Researcher: The target is a ribosome hibernation promoting factor from Planctomycetota, or possibly one domain of it: MSALENITIVARHLEITEAIKNYALQKAQKIKKFFEWILQIQVTLDIDGDNSHRAEMIVSVSRGPAMVAVASNPDMYRSIDLVVDKIEAQLKKHKGKIQTKIVRRKKPSTTETEGLESGAGA

The starting binder is a nanobody, numbered sequentially along its chain: QVQLQESGGGLVQPGGSLRLSCAASGDIRRFLFAGWYRQSPGKQRELVATIDSDGDTYHVYSVKGRFTISRENAKNAWYLQMNSLKPEDTGVYYCHALDNNYRESWGQGTQVTVSS

Here is the predicted structure of the unmutated complex.
Amino acid sequence: MSALENITIVARHLEITEAIKNYALQKAQKIKKFFEWILQIQVTLDIDGDNSHRAEMIVSVSRGPAMVAVASNPDMYRSIDLVVDKIEAQLKKHKGKIQTKIVRRKKPSTTETEGLESGAGA
Amino acid sequence: QVQLQESGGGLVQPGGSLRLSCAASGDIRRFLFAGWYRQSPGKQRELVATIDSDGDTYHVYSVKGRFTISRENAKNAWYLQMNSLKPEDTGVYYCHALDNNYRESWGQGTQVTVSS
Repeated sequence: MSALENITIVARHLEITEAIKNYALQKAQKIKKFFEWILQIQVTLDIDGDNSHRAEMIVSVSRGPAMVAVASNPDMYRSIDLVVDKIEAQLKKHKGKIQTKIVRRKKPSTTETEGLESGAGA
Repeated sequence: QVQLQESGGGLVQPGGSLRLSCAASGDIRRFLFAGWYRQSPGKQRELVATIDSDGDTYHVYSVKGRFTISRENAKNAWYLQMNSLKPEDTGVYYCHALDNNYRESWGQGTQVTVSS
């Protein structure tokens, strides 16, 4: 288990190979590097019934609620890729919200930064 | 399933360099992940470095700055340049790949020995 970049891989009810663990870790690291406002990622790898492998990803961010996705597949590598795809879609939607400024009101301003806060669009 | 073959292992003195090569029997552009693992006597196989289809690399802390993974699609191969070798780097080095159908392949391993 590596906590080097606040990423945790947890296996439940199964033993995972070093290769599967490292695959999940590298996928999470790539996500974390792409979205700098991510604080923590937890990946849980589990069994979800008969011949079904479950991957869950919980992503904590600096603003807003944590993002959660789950995917299952007979192949654990596929479950990891599916859950990553779902999380990336949520992260891109969140990034769009962050980049969409809340427009400021009518302040007399010359170069007041578009006030990103309560002011800038907040 | 793709066949993988390592080469470039050998005996080297501490501080020396080696370059490992992994040749694949199929088109490595179809690999989601390619990498190197090693196994020292009495220990479990451990990750050394990976490179993905985008060319992004990862190196474990113990080799960062000394080892460099790279790939050459035209030659269906990837490499591990190992510099500043230490006795602790001694072990059998295996190449590993995961293709886009999620099938894993492992090489047979090549011995690296760092000793005076």

Modeller: All structures and outcomes here come from computed predictions rather than measurements.

Researcher: The first step is L98M+N101Q, in the binder's CDR3. L98 rests against target Y23 and Y77, while N101 only grazes target R78. Does this damage the interface?

Modeller: Yes, binding likely suffers greatly, and the complex cannot be reliably modelled. Flexible methionine may fit the tyrosines less well than leucine, though N101Q could also be responsible. The starting design remains our template.

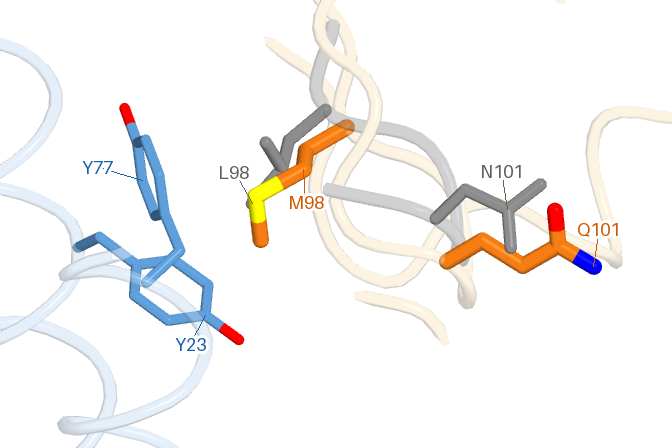
L98M+N101Q near target Y23 and Y77, with old side chains in gray, new ones in orange and target residues in blue. Only one of the repeated predictions is pictured each time, with dashes for its possible hydrogen bonds; only those that persist from model to model count as bonds in the text.

Researcher: In CDR2, D54 forms a salt bridge with target K30, and Y58 lies against target Q26 and Q29. In CDR3, Y102 contacts target Y77, R78 and D81, hydrogen bonding to the last. Does D54W+Y58H+Y102H strengthen binding?

Modeller: No, predicted binding gets much weaker, with no dependable arrangement of the chains. Losing a charge and shortening both tyrosines could each contribute.

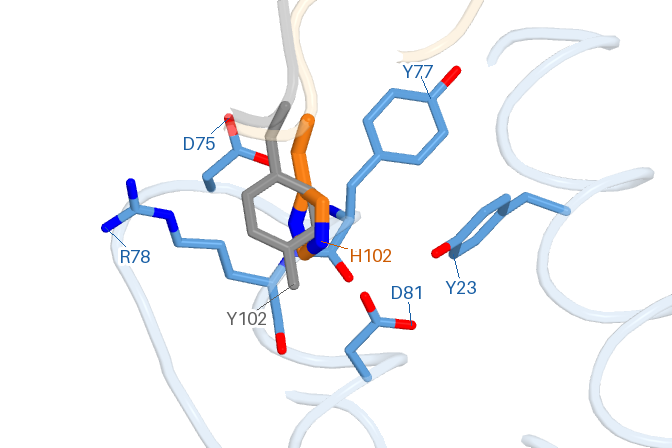
Y102H, overlaid on the template's pose, near target Y77, R78 and D81.

Researcher: Is D54G+L98G an improvement or a regression? It changes a partner of target K30 and the leucine against target Y23 and Y77.

Modeller: A large predicted regression, leaving the binder's placement uncertain. Glycine offers neither charge nor hydrophobic bulk and may loosen both loops, but the two effects cannot be separated.

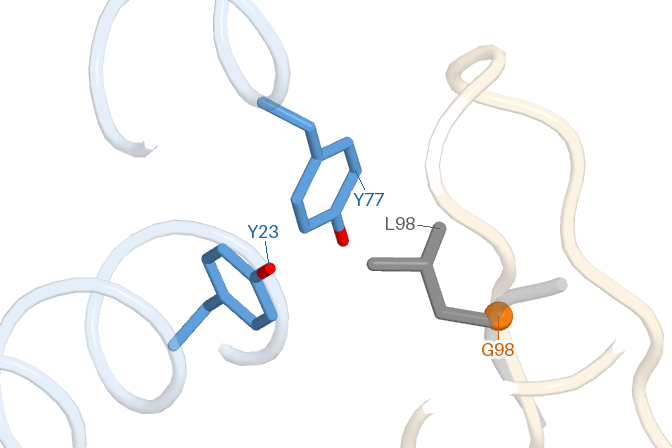
L98G, overlaid on the template's pose, near target Y23 and Y77.

Researcher: CDR1's L32 brushes target Y23 and D81, Y58 meets target Q26 and Q29, and L98 meets target Y23 and Y77. Does L32F+Y58F+L98F harm the interface?

Modeller: Yes, binding is expected to suffer badly, and no convincing complex emerges. Rigid rings might crowd either leucine's site, and position 58 also loses its hydroxyl.

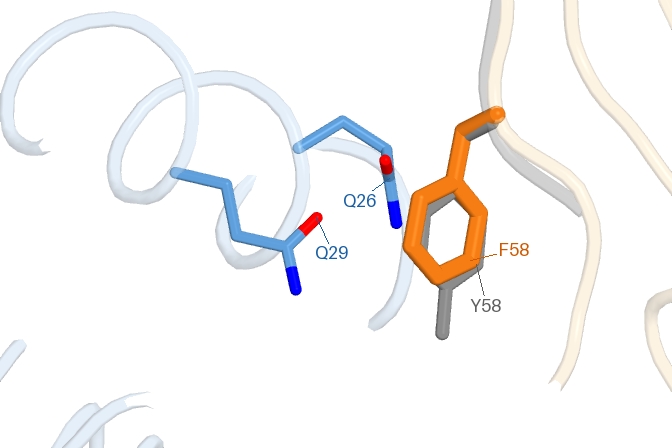
Y58F, overlaid on the template's pose, near target Q26 and Q29.

Researcher: CDR1's F33 lies against target Y23 and Q26, and CDR3's H96 only skims target A19 and Y77. Does F33V+H96F strengthen binding?

Modeller: Yes, it strengthens predicted binding and becomes the template. V33 keeps the Y23 contact, F96 settles against A19, and the binder's T50 now touches and hydrogen bonds to Q26. Valine may free room around Q26, while phenylalanine may better suit the nonpolar alanine. Neither can take sole credit.

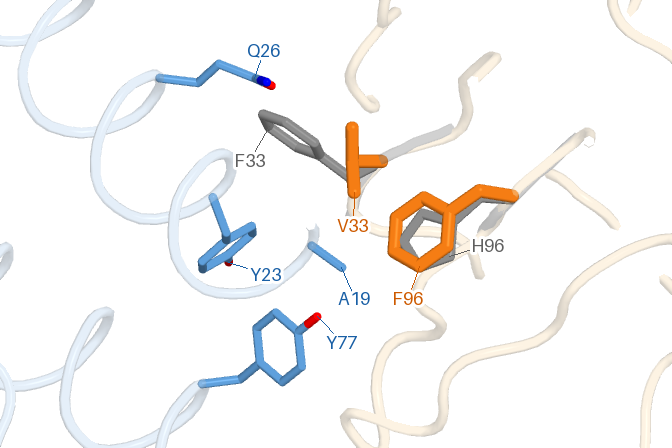
F33V+H96F with target A19, Y23, Q26 and Y77.

Researcher: L32 still sits lightly by target Y23 and D81, and Y58 now leans on target Q26. Is L32G+Y58T better or worse than the template?

Modeller: Far worse in the prediction, which finds no reliable binding position. Both replacements are smaller and may fall short of the target.

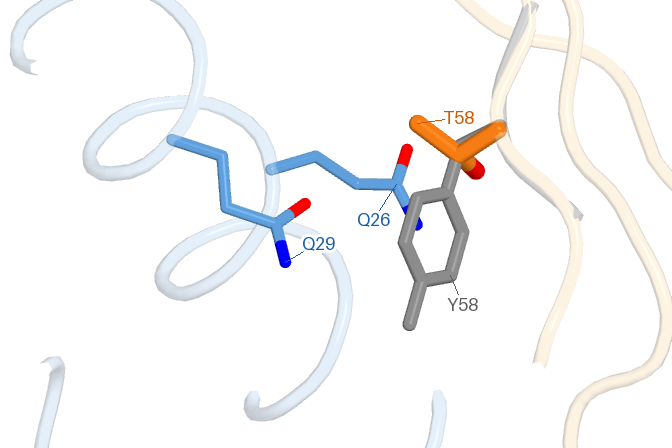
Y58T, overlaid on the template's pose, near target Q26 and Q29.

Researcher: CDR2's D52 also forms a salt bridge with target K30, and L98 contacts target Y23 and Y77. Does D52A+L98I damage the interface?

Modeller: Yes, binding likely drops sharply, and how the chains meet becomes unclear. Alanine cannot pair with lysine, and isoleucine branches closer to the backbone than leucine, so either could be the cause.

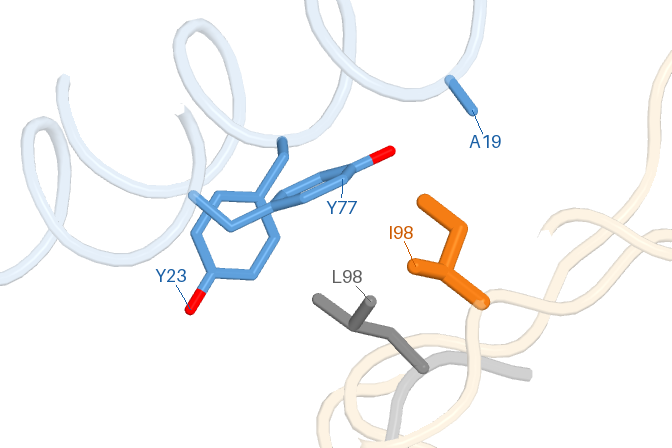
L98I with target A19, Y23 and Y77.

Researcher: Does D54T+L98V+Y102I tighten binding? The old residues engage, respectively, target K30, the Y23 and Y77 pair, and the patch of Y77, R78 and D81.

Modeller: No, modelled binding gets much weaker, without a trustworthy complex. A negative charge, some hydrophobic reach and the hydroxyl suited to D81 all disappear together, so no single loss can be blamed.

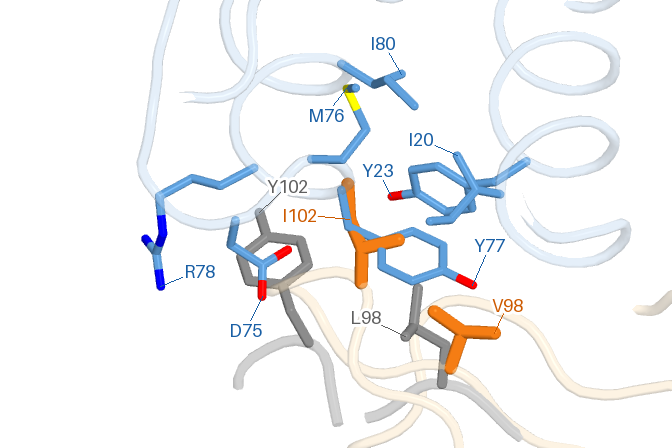
Y102I+L98V, overlaid on the template's pose, near target Y23, Y77 and R78.

Researcher: Y58 rests on target Q26. Is Y58L an improvement or a regression?

Modeller: A predicted improvement, and the new template. L58 keeps Q26 and reaches target L4. Elsewhere, the binder's L32 closes on target Y23 and D56 gains a backbone hydrogen bond to Q26, though T50 loses its packing there. Leucine probably suits the hydrophobic L4 and lets CDR2 settle differently. As a lone substitution, it shows that this position needs no ring.

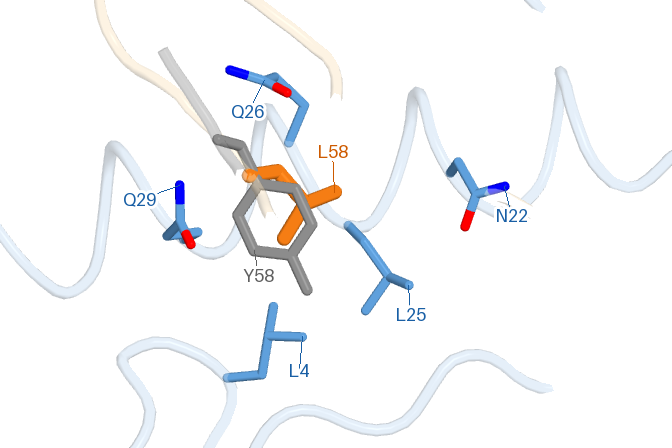
Y58L with target L4, L25, Q26 and Q29.

Researcher: In CDR2, T50 hydrogen bonds to target Q26, and T57 has a backbone hydrogen bond to target Q29. CDR3's D99 makes no lasting contact. Does T50I+T57S+D99T hurt the interface?

Modeller: Yes, binding likely suffers severely, and the binder cannot be placed with confidence. Isoleucine cannot keep threonine's side-chain hydrogen bond, but D99 might also matter by shaping its loop.

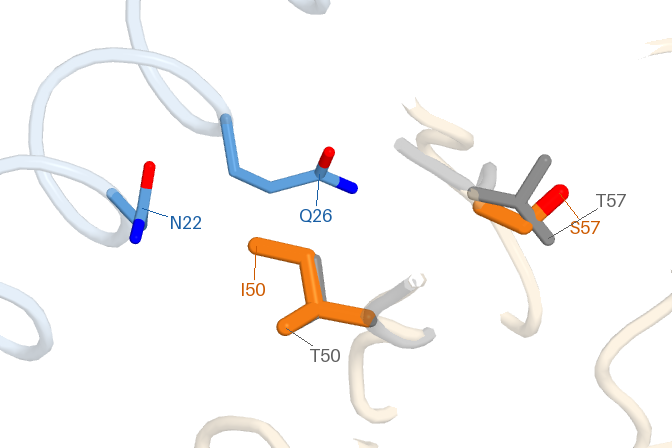
T50I+T57S with target N22 and Q26.

Researcher: L32 now presses against target Y23, and L98 against Y23 and Y77. Does L32K+L98I strengthen binding?

Modeller: No, predicted binding gets much weaker. Both keep their tyrosine contacts, and K32 even adds a salt bridge to target D81, but the binder's F96 loses target A19. Isoleucine's branching might shift CDR3, though the contacts alone hardly explain so large a drop.

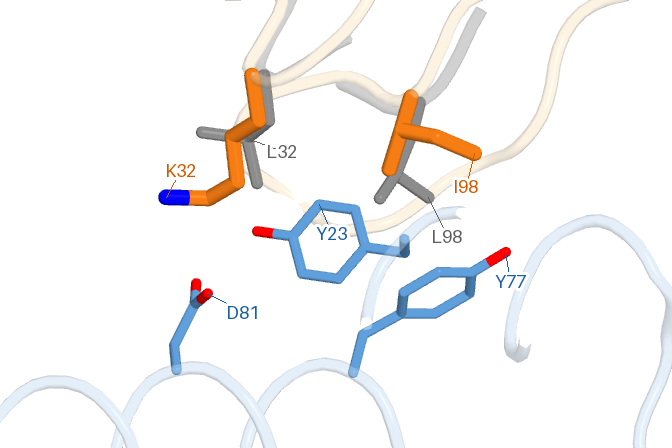
L98I+L32K with target Y23, Y77 and D81.

Researcher: CDR2's D56 lies against target K30, forms a salt bridge with it, and has a backbone hydrogen bond to target Q26. Is D56Y a gain or a loss?

Modeller: Neither; it is predicted to perform on par, so the template keeps D56. Tyrosine retains the backbone bond and lies along target K30 and K33, while the salt bridge and the binder's L32 contact with target Y23 go. Contact with the lysines' carbon chains may offset those losses.

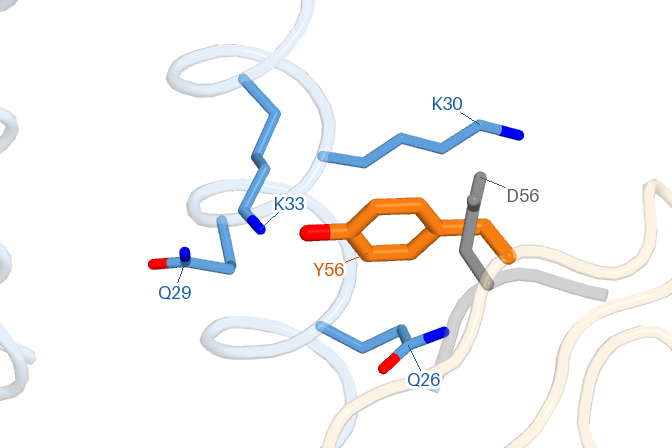
D56Y with target Q26, K30 and K33.

Researcher: L32 and L98 both touch target Y23, and L98 also touches target Y77. Does L32Y+L98F damage the interface?

Modeller: Yes, binding is expected to fall steeply, with no credible complex. Extra rings around Y23 may be too bulky, at either position or both.

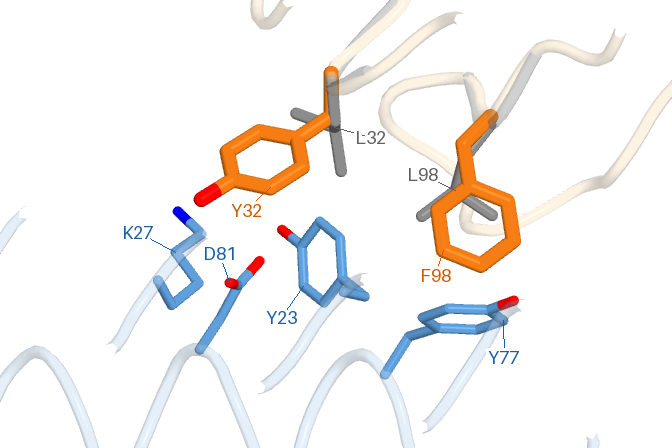
L32Y+L98F, overlaid on the template's pose, near target Y23, Y77 and D81.

Researcher: CDR3's E104 touches and hydrogen bonds to target Y77, which L98 contacts along with Y23. Does L98G+E104P strengthen binding?

Modeller: No, computed binding gets far weaker, and the docking becomes uncertain. Both side chains that meet Y77 are replaced, and glycine and proline could also reshape the loop.

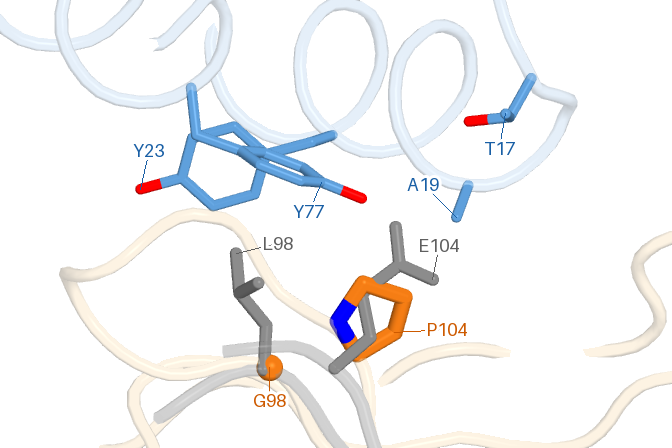
E104P+L98G, overlaid on the template's pose, near target Y23 and Y77.

Researcher: Is E104V alone an improvement or a regression, given glutamate's contact and hydrogen bond with target Y77?

Modeller: A large predicted regression, with no reliable bound arrangement. Valine is shorter and its side chain cannot accept a hydrogen bond, which suggests that glutamate's reach and polarity matter. That loss might also suffice to explain the previous step.

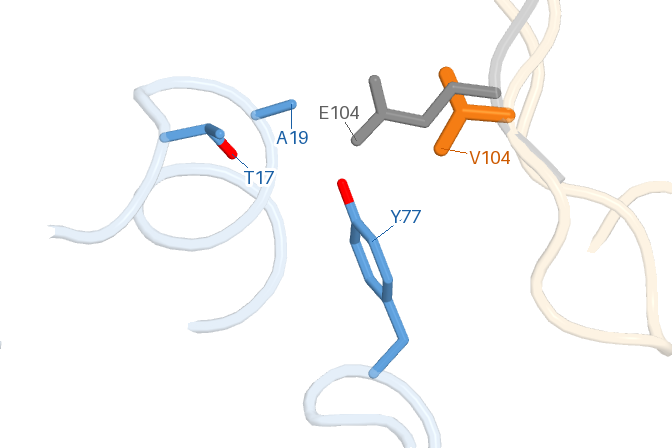
E104V with target T17, A19 and Y77.

Researcher: L32 sits against target Y23. Does L32F on its own harm the interface?

Modeller: Yes, binding likely suffers heavily, and the binder's position is left unresolved. A rigid ring probably fits poorly beside Y23. The earlier steps with rings at both 32 and 98 therefore cannot be pinned on L98F.

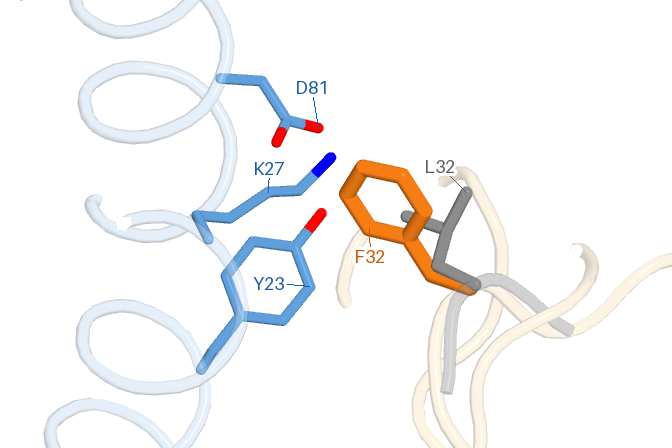
L32F, overlaid on the template's pose, near target Y23, K27 and D81.

Researcher: L32 contacts target Y23, T50 hydrogen bonds to target Q26, and T57 has its backbone bond to target Q29. Does L32K+T50I+T57S strengthen binding?

Modeller: Yes, it strengthens predicted binding and becomes the template. K32 keeps Y23 and forms a salt bridge with target D81, as suits a slender chain with a positive tip. I50 lies against target N22 and Q26, S57 keeps the backbone bond, and the binder's D52 now touches and hydrogen bonds to Q26, perhaps standing in for threonine.

All these substitutions appeared earlier in steps that fared badly. That casts suspicion on their companions, L98I and D99T, although the three may instead depend on one another.

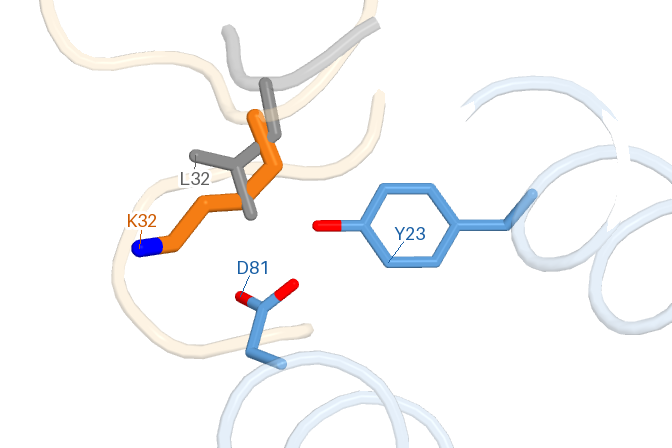
L32K with target Y23 and D81.

Researcher: Which design is best overall?

Modeller: That last template, L32K+F33V+T50I+T57S+Y58L+H96F, is predicted to bind far better than the start, with a confidently modelled interface. Its sequence is: QVQLQESGGGLVQPGGSLRLSCAASGDIRRFKVAGWYRQSPGKQRELVAIIDSDGDSLHVYSVKGRFTISRENAKNAWYLQMNSLKPEDTGVYYCFALDNNYRESWGQGTQVTVSS

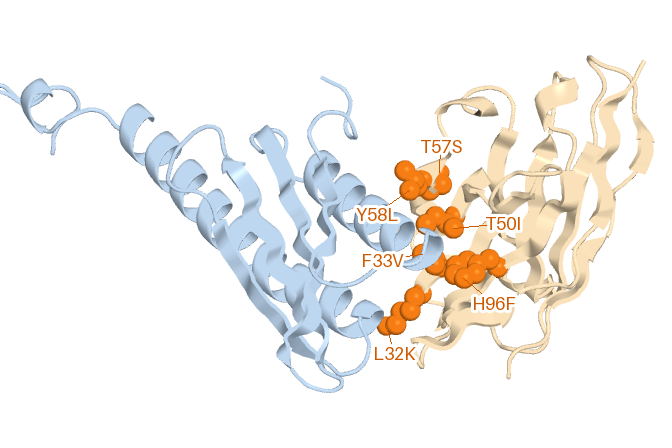
The final complex, with the target in pale blue, the binder in pale orange and side chains that differ from the start as orange spheres.

Researcher: What does this target want from a binder?

Modeller: The predictions favor covering its helical face with well-fitted hydrophobic side chains and complementary charges. Target Y23 and Y77 are met by the binder's L98, with V33 also against Y23 and F96 against nearby A19. Target Y77 appears to want a long hydrogen-bonding partner, E104. Target D81 takes a hydrogen bond from the binder's Y102 and a salt bridge from K32.

Around target N22 and Q26, the favored design uses aliphatic I50 and L58, the latter also reaching target L4 and L25, while framework Y37 and L47 meet N22. Target K30 pairs with the binder's acidic D52, D54 and D56, though tyrosine serves about as well at 56.

The clearest things to avoid are phenylalanine at binder position 32 and valine at 104, each unfavorable alone. Every variant replacing D52, D54, L98 or Y102 also fares much worse, but always alongside other substitutions, so the predictions favor keeping those residues without proving any of them essential.